# A nanobody against a bacterial DUF2493 protein, mutation by mutation

The surface covered by this nanobody was a largely helical face of a bacterial DUF2493 domain-containing protein, bordered by a strand and loops. It mixed aliphatic and aromatic side chains with polar and charged ones.

Target sequence: MRTIVAGSRTINDPEIISEAIRQSGFQITELVSGGARGVDRLGEAWARRNGVPIRVFRADWKRYGRGAGVLRNTQMAEYADALVAVWDGESRGTLDMIQKARKLGLKVFVFRVEGEL

Starting nanobody (VHH): EVQLVESGGGVVQPGGSLRLSCAASGFTLSHYPMAWYRQAAGIERELIASIYTRGTTFYVDSVKGRFTISRDNSENTMYLQMNSLRAEDTGLYYCARFDLPTLSVDYWGQGTLVTVSS

Computed backbone of the complex, before any changes:
């Protein structure tokens, strides 16, 4: 499956991403990334280590301002088959990605991260 | 051969409405992401609205709530309904076919001129 790996920008532990992907049970044939810091970049690193092709959908903040994230998430949801979301429960960009993926019928796995606890 | 032909441009007063059409030939319009771009004098074309193969739409903030993108698969035609037109909406309006994997336009129409003036 072409699989989006998305989540909070504050998550920096690559083992969390590896575990989220493992728990999803998804067979990832292409990793789809939003190119942001945190989970997006860690997902790209996972794909490089595992020999999985990467497709990056970057937000053009200069051209579209606050709408750039919405456009990018729309494009990823239209392109992909699945989502692995690593979410702190508070990131609105991650929530938008989850909602778009569910609305289009993608397979969705949400790995909830509970801060420092 | 892929062709995109825009129509429906013209001169309209502020607050008025226009409906643009983009007739497609050489491909099935509903199988591709489609977009409207706008070019004002002296600046680059800018994306204003898009419609994707699964039916998701996107609008830039300056047109959201005023413009509506749609398509009619039986006519192989895309539309842009433009309401509450403003002077800053003046420009050439282009129909475009979008290639989602490369994030680029692979075919452009010739453009249709919209002039909003009192």
């Amino acid at each position: 499956m072409r699989t989006i790996v998305a989540g909070s920008r504050t998550i920096n532990d690559p083992e969390i991403i590896s575990e989220a992907i493992r728990q999803s049970g998804f067979q990832i044939t292409e990793l789809v990334s939003g190119g942001a810091r945190g989970v997006d970049r860690l997902g790209e690193a996972w794909a490089r280590r595992n020999g999985v092709p990467i497709r990056v959908f970057r937000a053009d903040w200069k051209r579209y301002g606050r709408g750039a994230g919405v456009l990018r998430n729309t494009q990823m949801a239209e392109y992909a088959d699945a989502l692995v979301a690593v979410w702190d429960g508070e990131s609105r960009g991650t929530l938008d990605m989850i909602q778009k993926a569910r609305k289009l019928g993608l397979k969705v796995f949400v790995f909830r991260v509970e801060g420092e606890l | 051969e892929v062709q995109l032909v825009e129509s429906g441009g013209g001169v309209v007063q502020p607050g008025g409405s226009l409906r643009l059409s983009c007739a497609a030939s050489g491909f099935t319009l509903s199988h591709y992401p489609m977009a409207w771009y706008r070019q004002a004098a002296g600046i680059e074309r800018e994306l204003i609205a898009s419609i994707y193969t699964r039916g998701t739409t996107f609008y830039v903030d300056s047109v959201k709530g005023r413009f509506t993108i749609s398509r009619d698969n039986s006519e192989n035609t895309m539309y842009l309904q433009m309401n509450s037109l403003r002077a800053e909406d003046t420009g050439l309006y282009y129909c475009a076919r979008f290639d989602l994997p490369t994030l680029s336009v692979d075919y452009w129409g010739q453009g249709t001129l919209v002039t909003v003036s009192s």

All structures and binding effects described here were computed, and none was measured. Residues are numbered sequentially along each chain, without an antibody scheme. Each mutant was made from the running best and compared with it.

## 1. Y52->F

Y52->F, in CDR2, was strongly disfavored by the calculation. The tyrosine had rested against target T74, Q75 and E78 and hydrogen-bonded to Q75, whereas the mutant could not be placed reliably. Phenylalanine keeps the ring but lacks the hydroxyl, so the starting design may have depended on that bond.

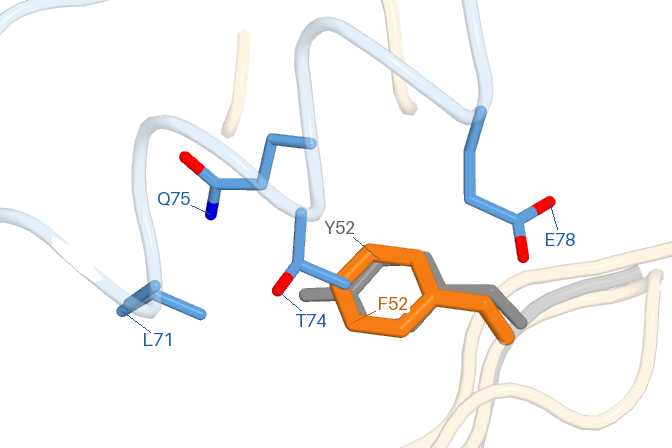
Y52->F beside target L71, T74, Q75 and E78, with the old side chain gray, the new one orange and target residues blue. Throughout, dashed lines are the polar contacts of just the one model drawn; only those that persist from model to model count as bonds in the text.

## 2. P101->I

Predicted binding was greatly improved by P101->I in CDR3, and this mutant became the running best. Proline had offered only a backbone hydrogen bond to target R55. Isoleucine lay against target F57 and Y79, and its backbone bonded to Q75, suggesting that a branched hydrocarbon suited this aromatic patch.

Binder L100 also gained a backbone bond to target Q75 while leaving F57, binder L103 reached target Y64, and binder R54 formed a salt bridge with target D81. Binder Y52 let go of Q75, which was now hydrogen-bonded by CDR3 instead.

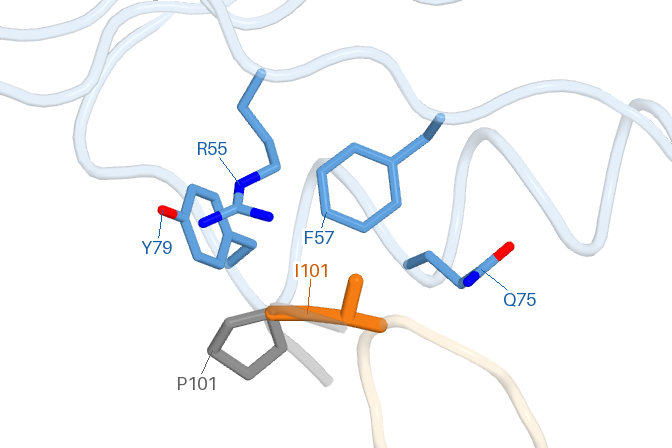
P101->I with target R55, F57, Q75 and Y79.

## 3. L103->P

L103->P, also in CDR3, came out far behind in the prediction. Leucine had touched target Y64, L71 and Q75, and with proline there was no trustworthy model of the complex. Proline has less reach and restricts the backbone, either of which could have disrupted this part of the loop.

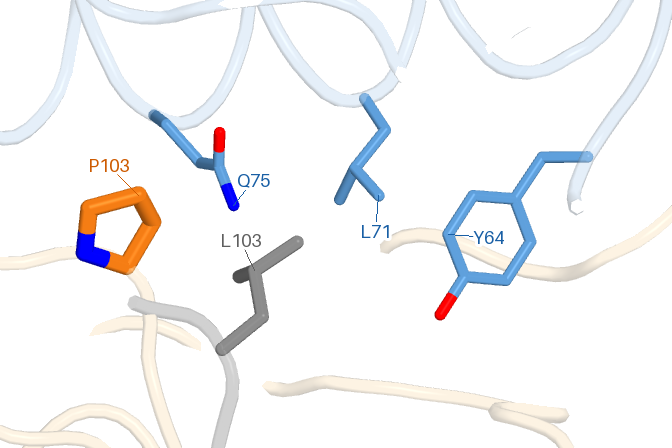
L103->P near target Y64, L71 and Q75.

## 4. L100->W

The CDR3 mutant L100->W was expected to be a weaker binder. Tryptophan kept leucine's contacts with target Q75, E78 and Y79 and added F57, but its backbone bond moved from Q75 to R55. Binder I101 lost target F57, so the large ring probably competed with its neighbor for that surface. A restored bond from binder Y52 to target Q75 did not make up the difference.

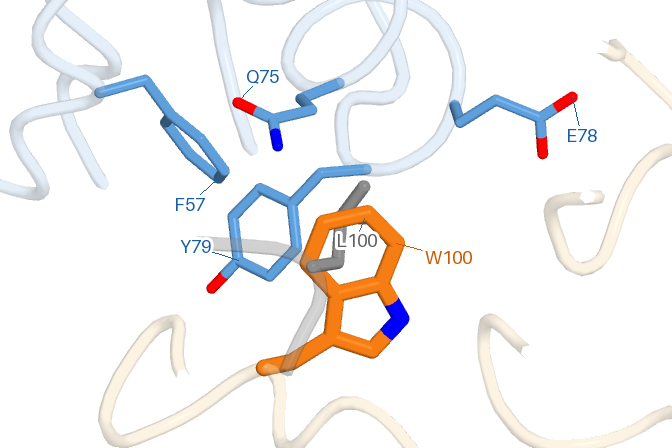
L100->W with target F57, Q75, E78 and Y79, the old binder superposed on the new pose.

## 5. L100->Q

L100->Q was predicted to be severely damaging. No dependable pose emerged to compare with leucine's seat on target Q75, E78 and Y79. An amide is costly to bury without hydrogen-bond partners, and glutamine was plausibly too polar for a spot against an aromatic ring.

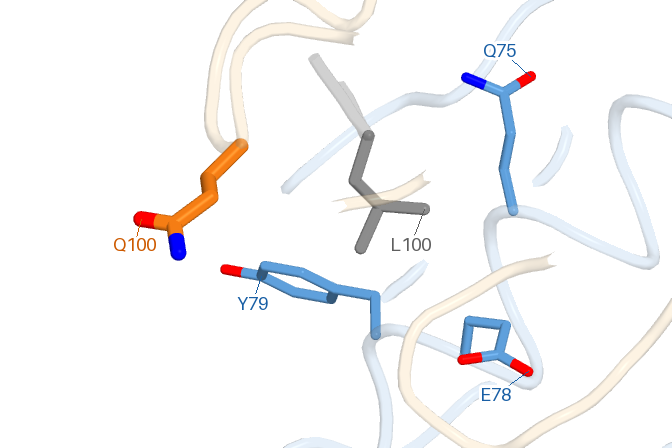
L100->Q placed on the earlier pose, beside target Q75, E78 and Y79.

## 6. T56->D

With T56->D in CDR2, predicted binding was sharply reduced. Threonine had contacted target T74 and E78, hydrogen-bonding to E78 through both backbone and side chain. The mutant's placement was uncertain, but replacing a hydroxyl donor with a negative charge next to a glutamate would be expected to cause repulsion.

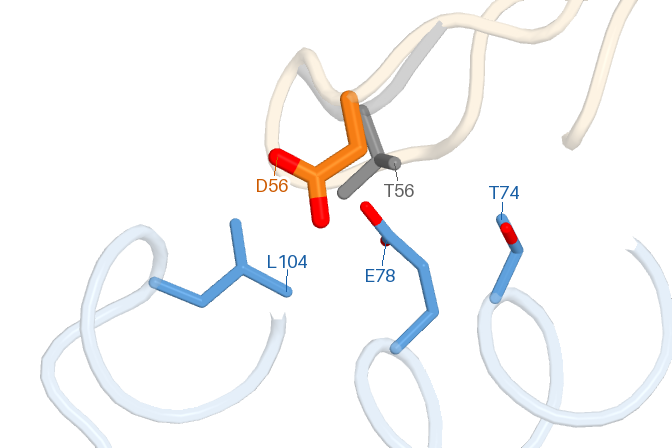
T56->D overlaid on the earlier pose, with target T74, E78 and L104.

## 7. T56->E

T56->E came out behind in the prediction. The new glutamate gave up threonine's bonds to target E78 and lay against target K103 and L104, forming a salt bridge with the lysine. Binder R54 also lost its backbone bond to E78. The extra length may have let this acid escape E78 more easily than aspartate could, though the new salt bridge apparently did not repay the lost bonds.

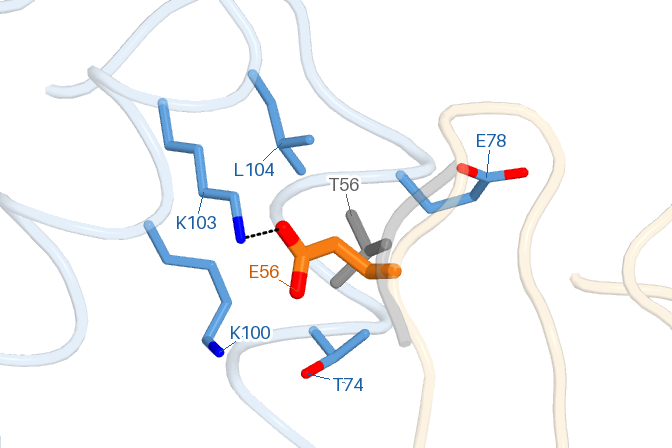
T56->E among target T74, E78, K100, K103 and L104.

## 8. L103->F

The calculation heavily disfavored L103->F. It found no convincing arrangement to replace the one in which leucine met target Y64, L71 and Q75. Both side chains are hydrophobic, so shape was the likelier problem, with a broad, flat ring standing in for a compact branch.

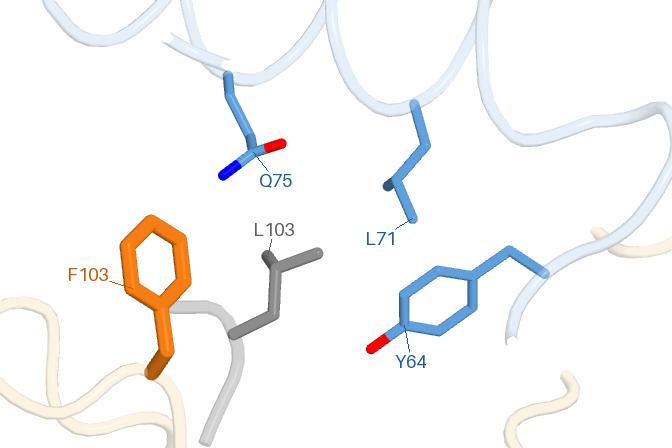
L103->F set onto the earlier pose, near target Y64, L71 and Q75.

## 9. I101->E

I101->E was expected to give a much weaker binder. Contact with target F57 and Y79 vanished, and the backbone bonded to target R55 instead of Q75, as it had with proline. Binder L100 lost its bond to Q75, and binder L103 left target Y64. This reversal suggested that the benefit of isoleucine came from nonpolar packing, beyond the mere removal of proline.

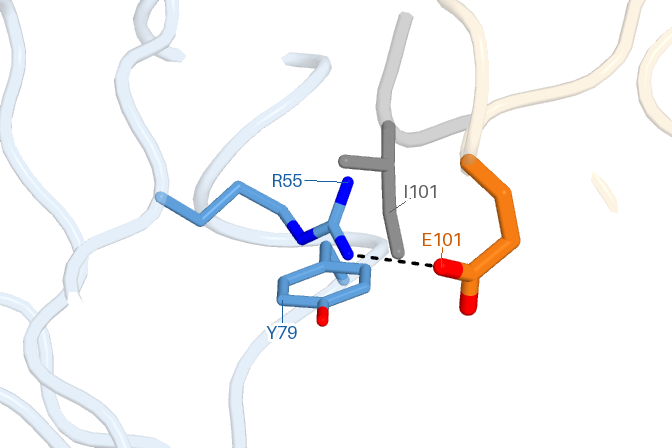
I101->E with target R55 and Y79, the old binder superposed on the new pose.

## 10. T56->Y

T56->Y fell far behind in the prediction, and its docking was unresolved. Tyrosine has a hydroxyl, but carries it at the far end of a bulky ring. It probably could not reproduce threonine's short-range hold on target E78.

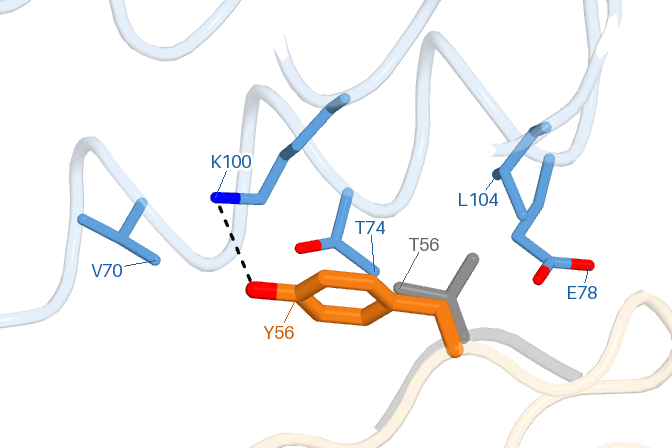
T56->Y with target V70, T74, E78, K100 and L104.

## 11. L103->Y

Predicted binding was reduced by L103->Y. Tyrosine kept target Q75 but exchanged Y64 and L71 for F57, while binder L100 lost both its contact and its backbone bond with Q75. The ring seemed to be accommodated only by disturbing CDR3. The contacts did not clearly explain why it fared less badly than phenylalanine.

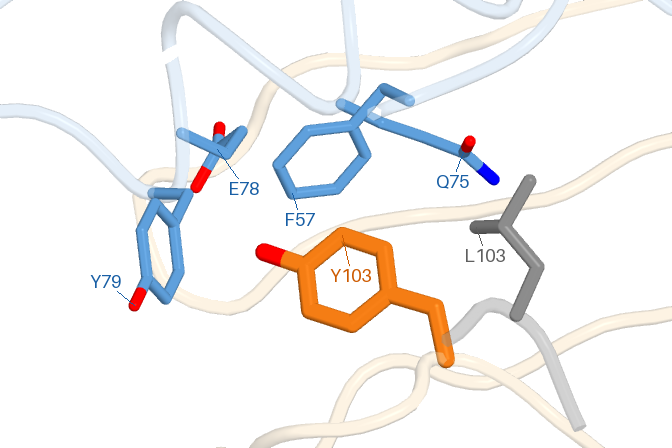
L103->Y with target F57, Q75, E78 and Y79, the old binder overlaid on the new pose.

## 12. Y52->F

Y52->F, now made alongside binder I101, was strongly favored by the calculation and joined the running best. Phenylalanine retained target T74 and E78 and added L71. Binder F58 gained target G67, although the salt bridge from binder R54 to target D81 was lost.

The same mutation had been strongly disfavored in the starting design, and the two backgrounds differed only by P101->I. Once the CDR3 backbone had taken over target Q75, the tyrosine hydroxyl was presumably left at the interface without a partner. Removing it then cost no bond and may have let the ring settle against the helix.

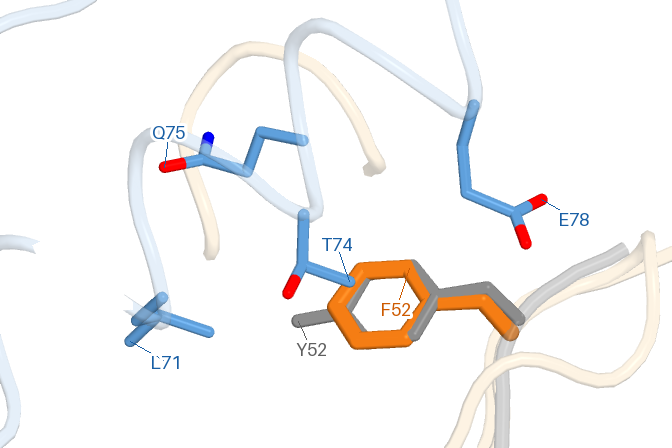
Y52->F next to target L71, T74, Q75 and E78.

## 13. T56->S

T56->S was predicted to be advantageous and was carried forward. Serine preserved both hydrogen bonds to target E78 while giving up contact with T74, and binder T53 gained a backbone bond to E78. Dropping the methyl group may have allowed CDR2 to close more snugly around the carboxylate.

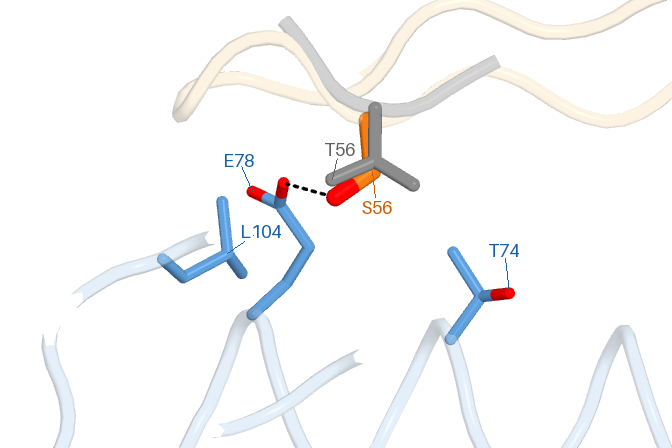
T56->S with target T74, E78 and L104.

## 14. F58->E

F58->E, in CDR2, greatly reduced predicted binding. The phenyl ring had covered target G67, V70 and L71, a nonpolar stretch where glycine leaves room for a close approach. The mutant had no well-defined binding mode, consistent with losing that cover and bringing a charge onto a greasy surface.

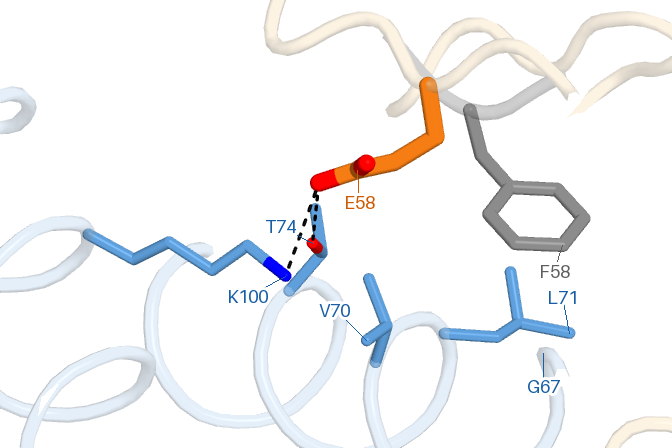
F58->E beside target G67, V70, L71, T74 and K100.

## 15. S56->R

The S56->R mutant was expected to be a far weaker binder, and it could not be positioned with confidence. Although arginine complements the charge of target E78, serine had already held that residue at close range with backbone and hydroxyl. The long side chain probably lacked room to do the same.

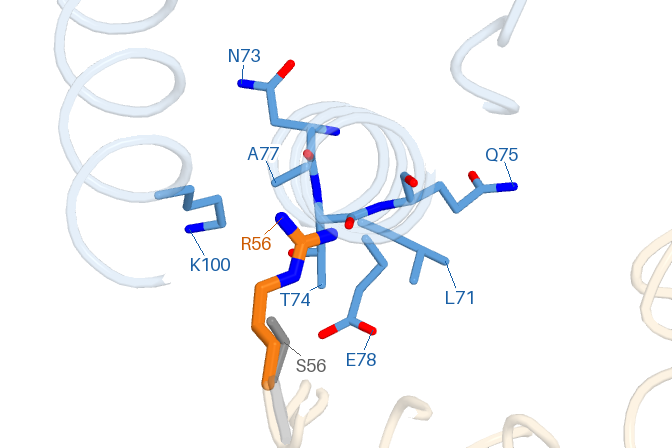
S56->R placed on the earlier pose, among target L71, N73, T74, Q75, A77, E78 and K100.

## 16. T53->A

Predicted binding was essentially unchanged by T53->A in CDR2, and the running best kept threonine. The backbone bond to target E78 gave way to a glancing contact. Neither that bond nor the threonine side chain therefore appeared to contribute much, which cautioned against crediting the gain from T56->S to that bond alone.

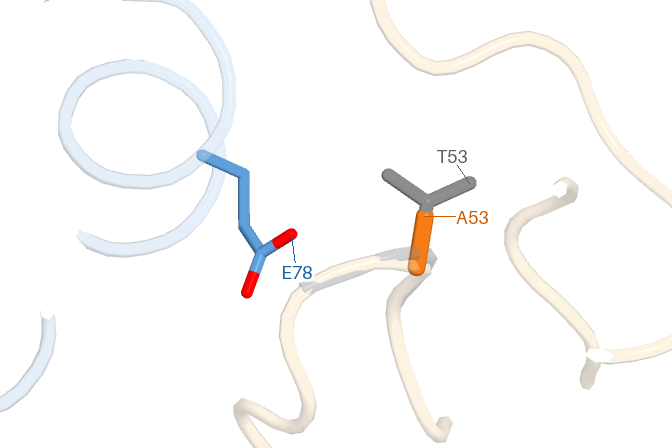
T53->A near target E78.

## 17. R54->H

R54->H, in CDR2, was predicted to be highly damaging. Arginine had stretched along target E78 and L104, bonding to E78 through its own backbone and to the backbone of target A80 through its side chain. Histidine yielded no reliable complex, perhaps because it was too short to span those contacts.

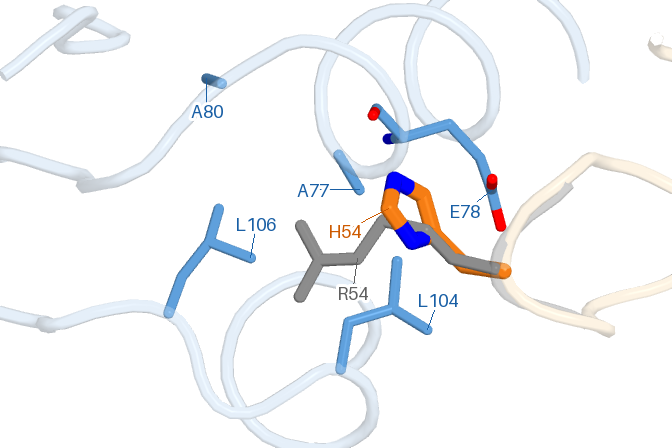
R54->H overlaid on the earlier pose, with target A77, E78, A80, L104 and L106.

## 18. I101->V

I101->V was predicted to be tolerated, with no clear gain, so isoleucine stayed. Valine made the same contacts with target R55, F57 and Y79 and the same backbone bond to Q75. A branched nonpolar side chain seemed sufficient, with or without the extra carbon.

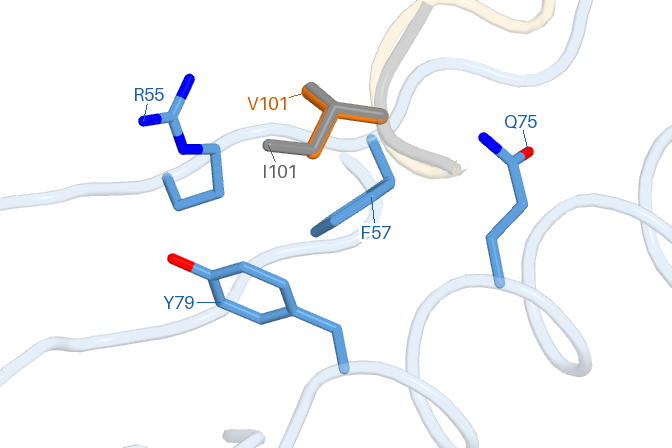
I101->V against target R55, F57, Q75 and Y79.

## 19. R54->I

R54->I came out far behind in the prediction, without a credible pose. Isoleucine could in principle offer hydrocarbon to target L104, but its side chain cannot bond to the backbone of target A80. Together with the histidine result, this suggested that the position needed both length and a hydrogen-bonding tip.

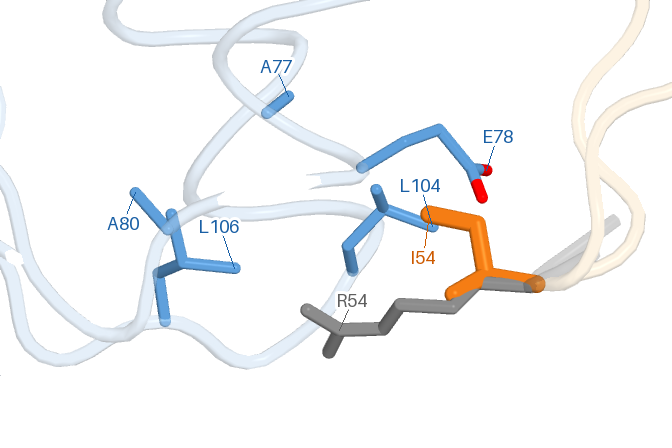
R54->I set onto the earlier pose, beside target A77, E78, A80, L104 and L106.

## The best design and what this target wants

The best design overall carried Y52->F + T56->S + P101->I. It was expected to be a much stronger binder than the start, and its interface was modelled with confidence.

Final sequence: EVQLVESGGGVVQPGGSLRLSCAASGFTLSHYPMAWYRQAAGIERELIASIFTRGSTFYVDSVKGRFTISRDNSENTMYLQMNSLRAEDTGLYYCARFDLITLSVDYWGQGTLVTVSS

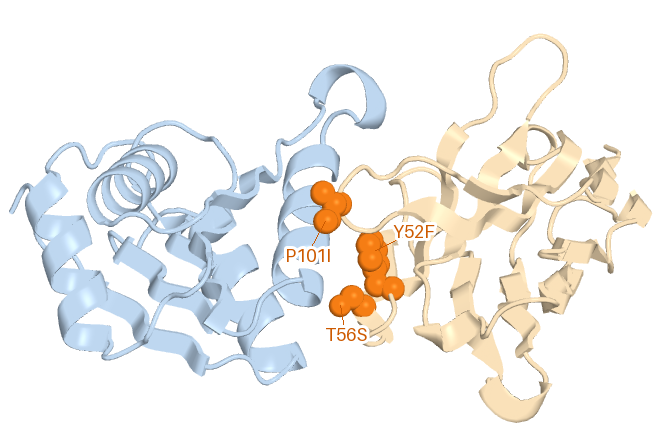
The whole final complex, with the target pale blue, the binder pale orange and the side chains that differ from the start as orange spheres.

The predictions favor a binder that hydrogen-bonds to target Q75 and E78 and covers the nonpolar surface around them. In CDR2, that means a small hydroxyl residue at 56, preferably serine, to hold target E78, and arginine at 54 to reach the backbone of target A80. Acidic or bulky residues at 56 are disfavored, as are histidine and isoleucine at 54, while 53 accepts alanine. Phenylalanines at binder 52 and 58 cover the helix around target L71. Glutamate at 58 is disfavored, and phenylalanine at 52 is preferred only in the background where the CDR3 backbone already satisfies target Q75.

In CDR3, the predictions favor medium-sized aliphatic side chains: leucine at 100 against target Y79, isoleucine or valine at 101 on target F57 and Y79, and leucine at 103 on target Y64 and L71. They argue against aromatic rings at binder 100 and 103, glutamine at 100, glutamate at 101, and proline at 101 or 103.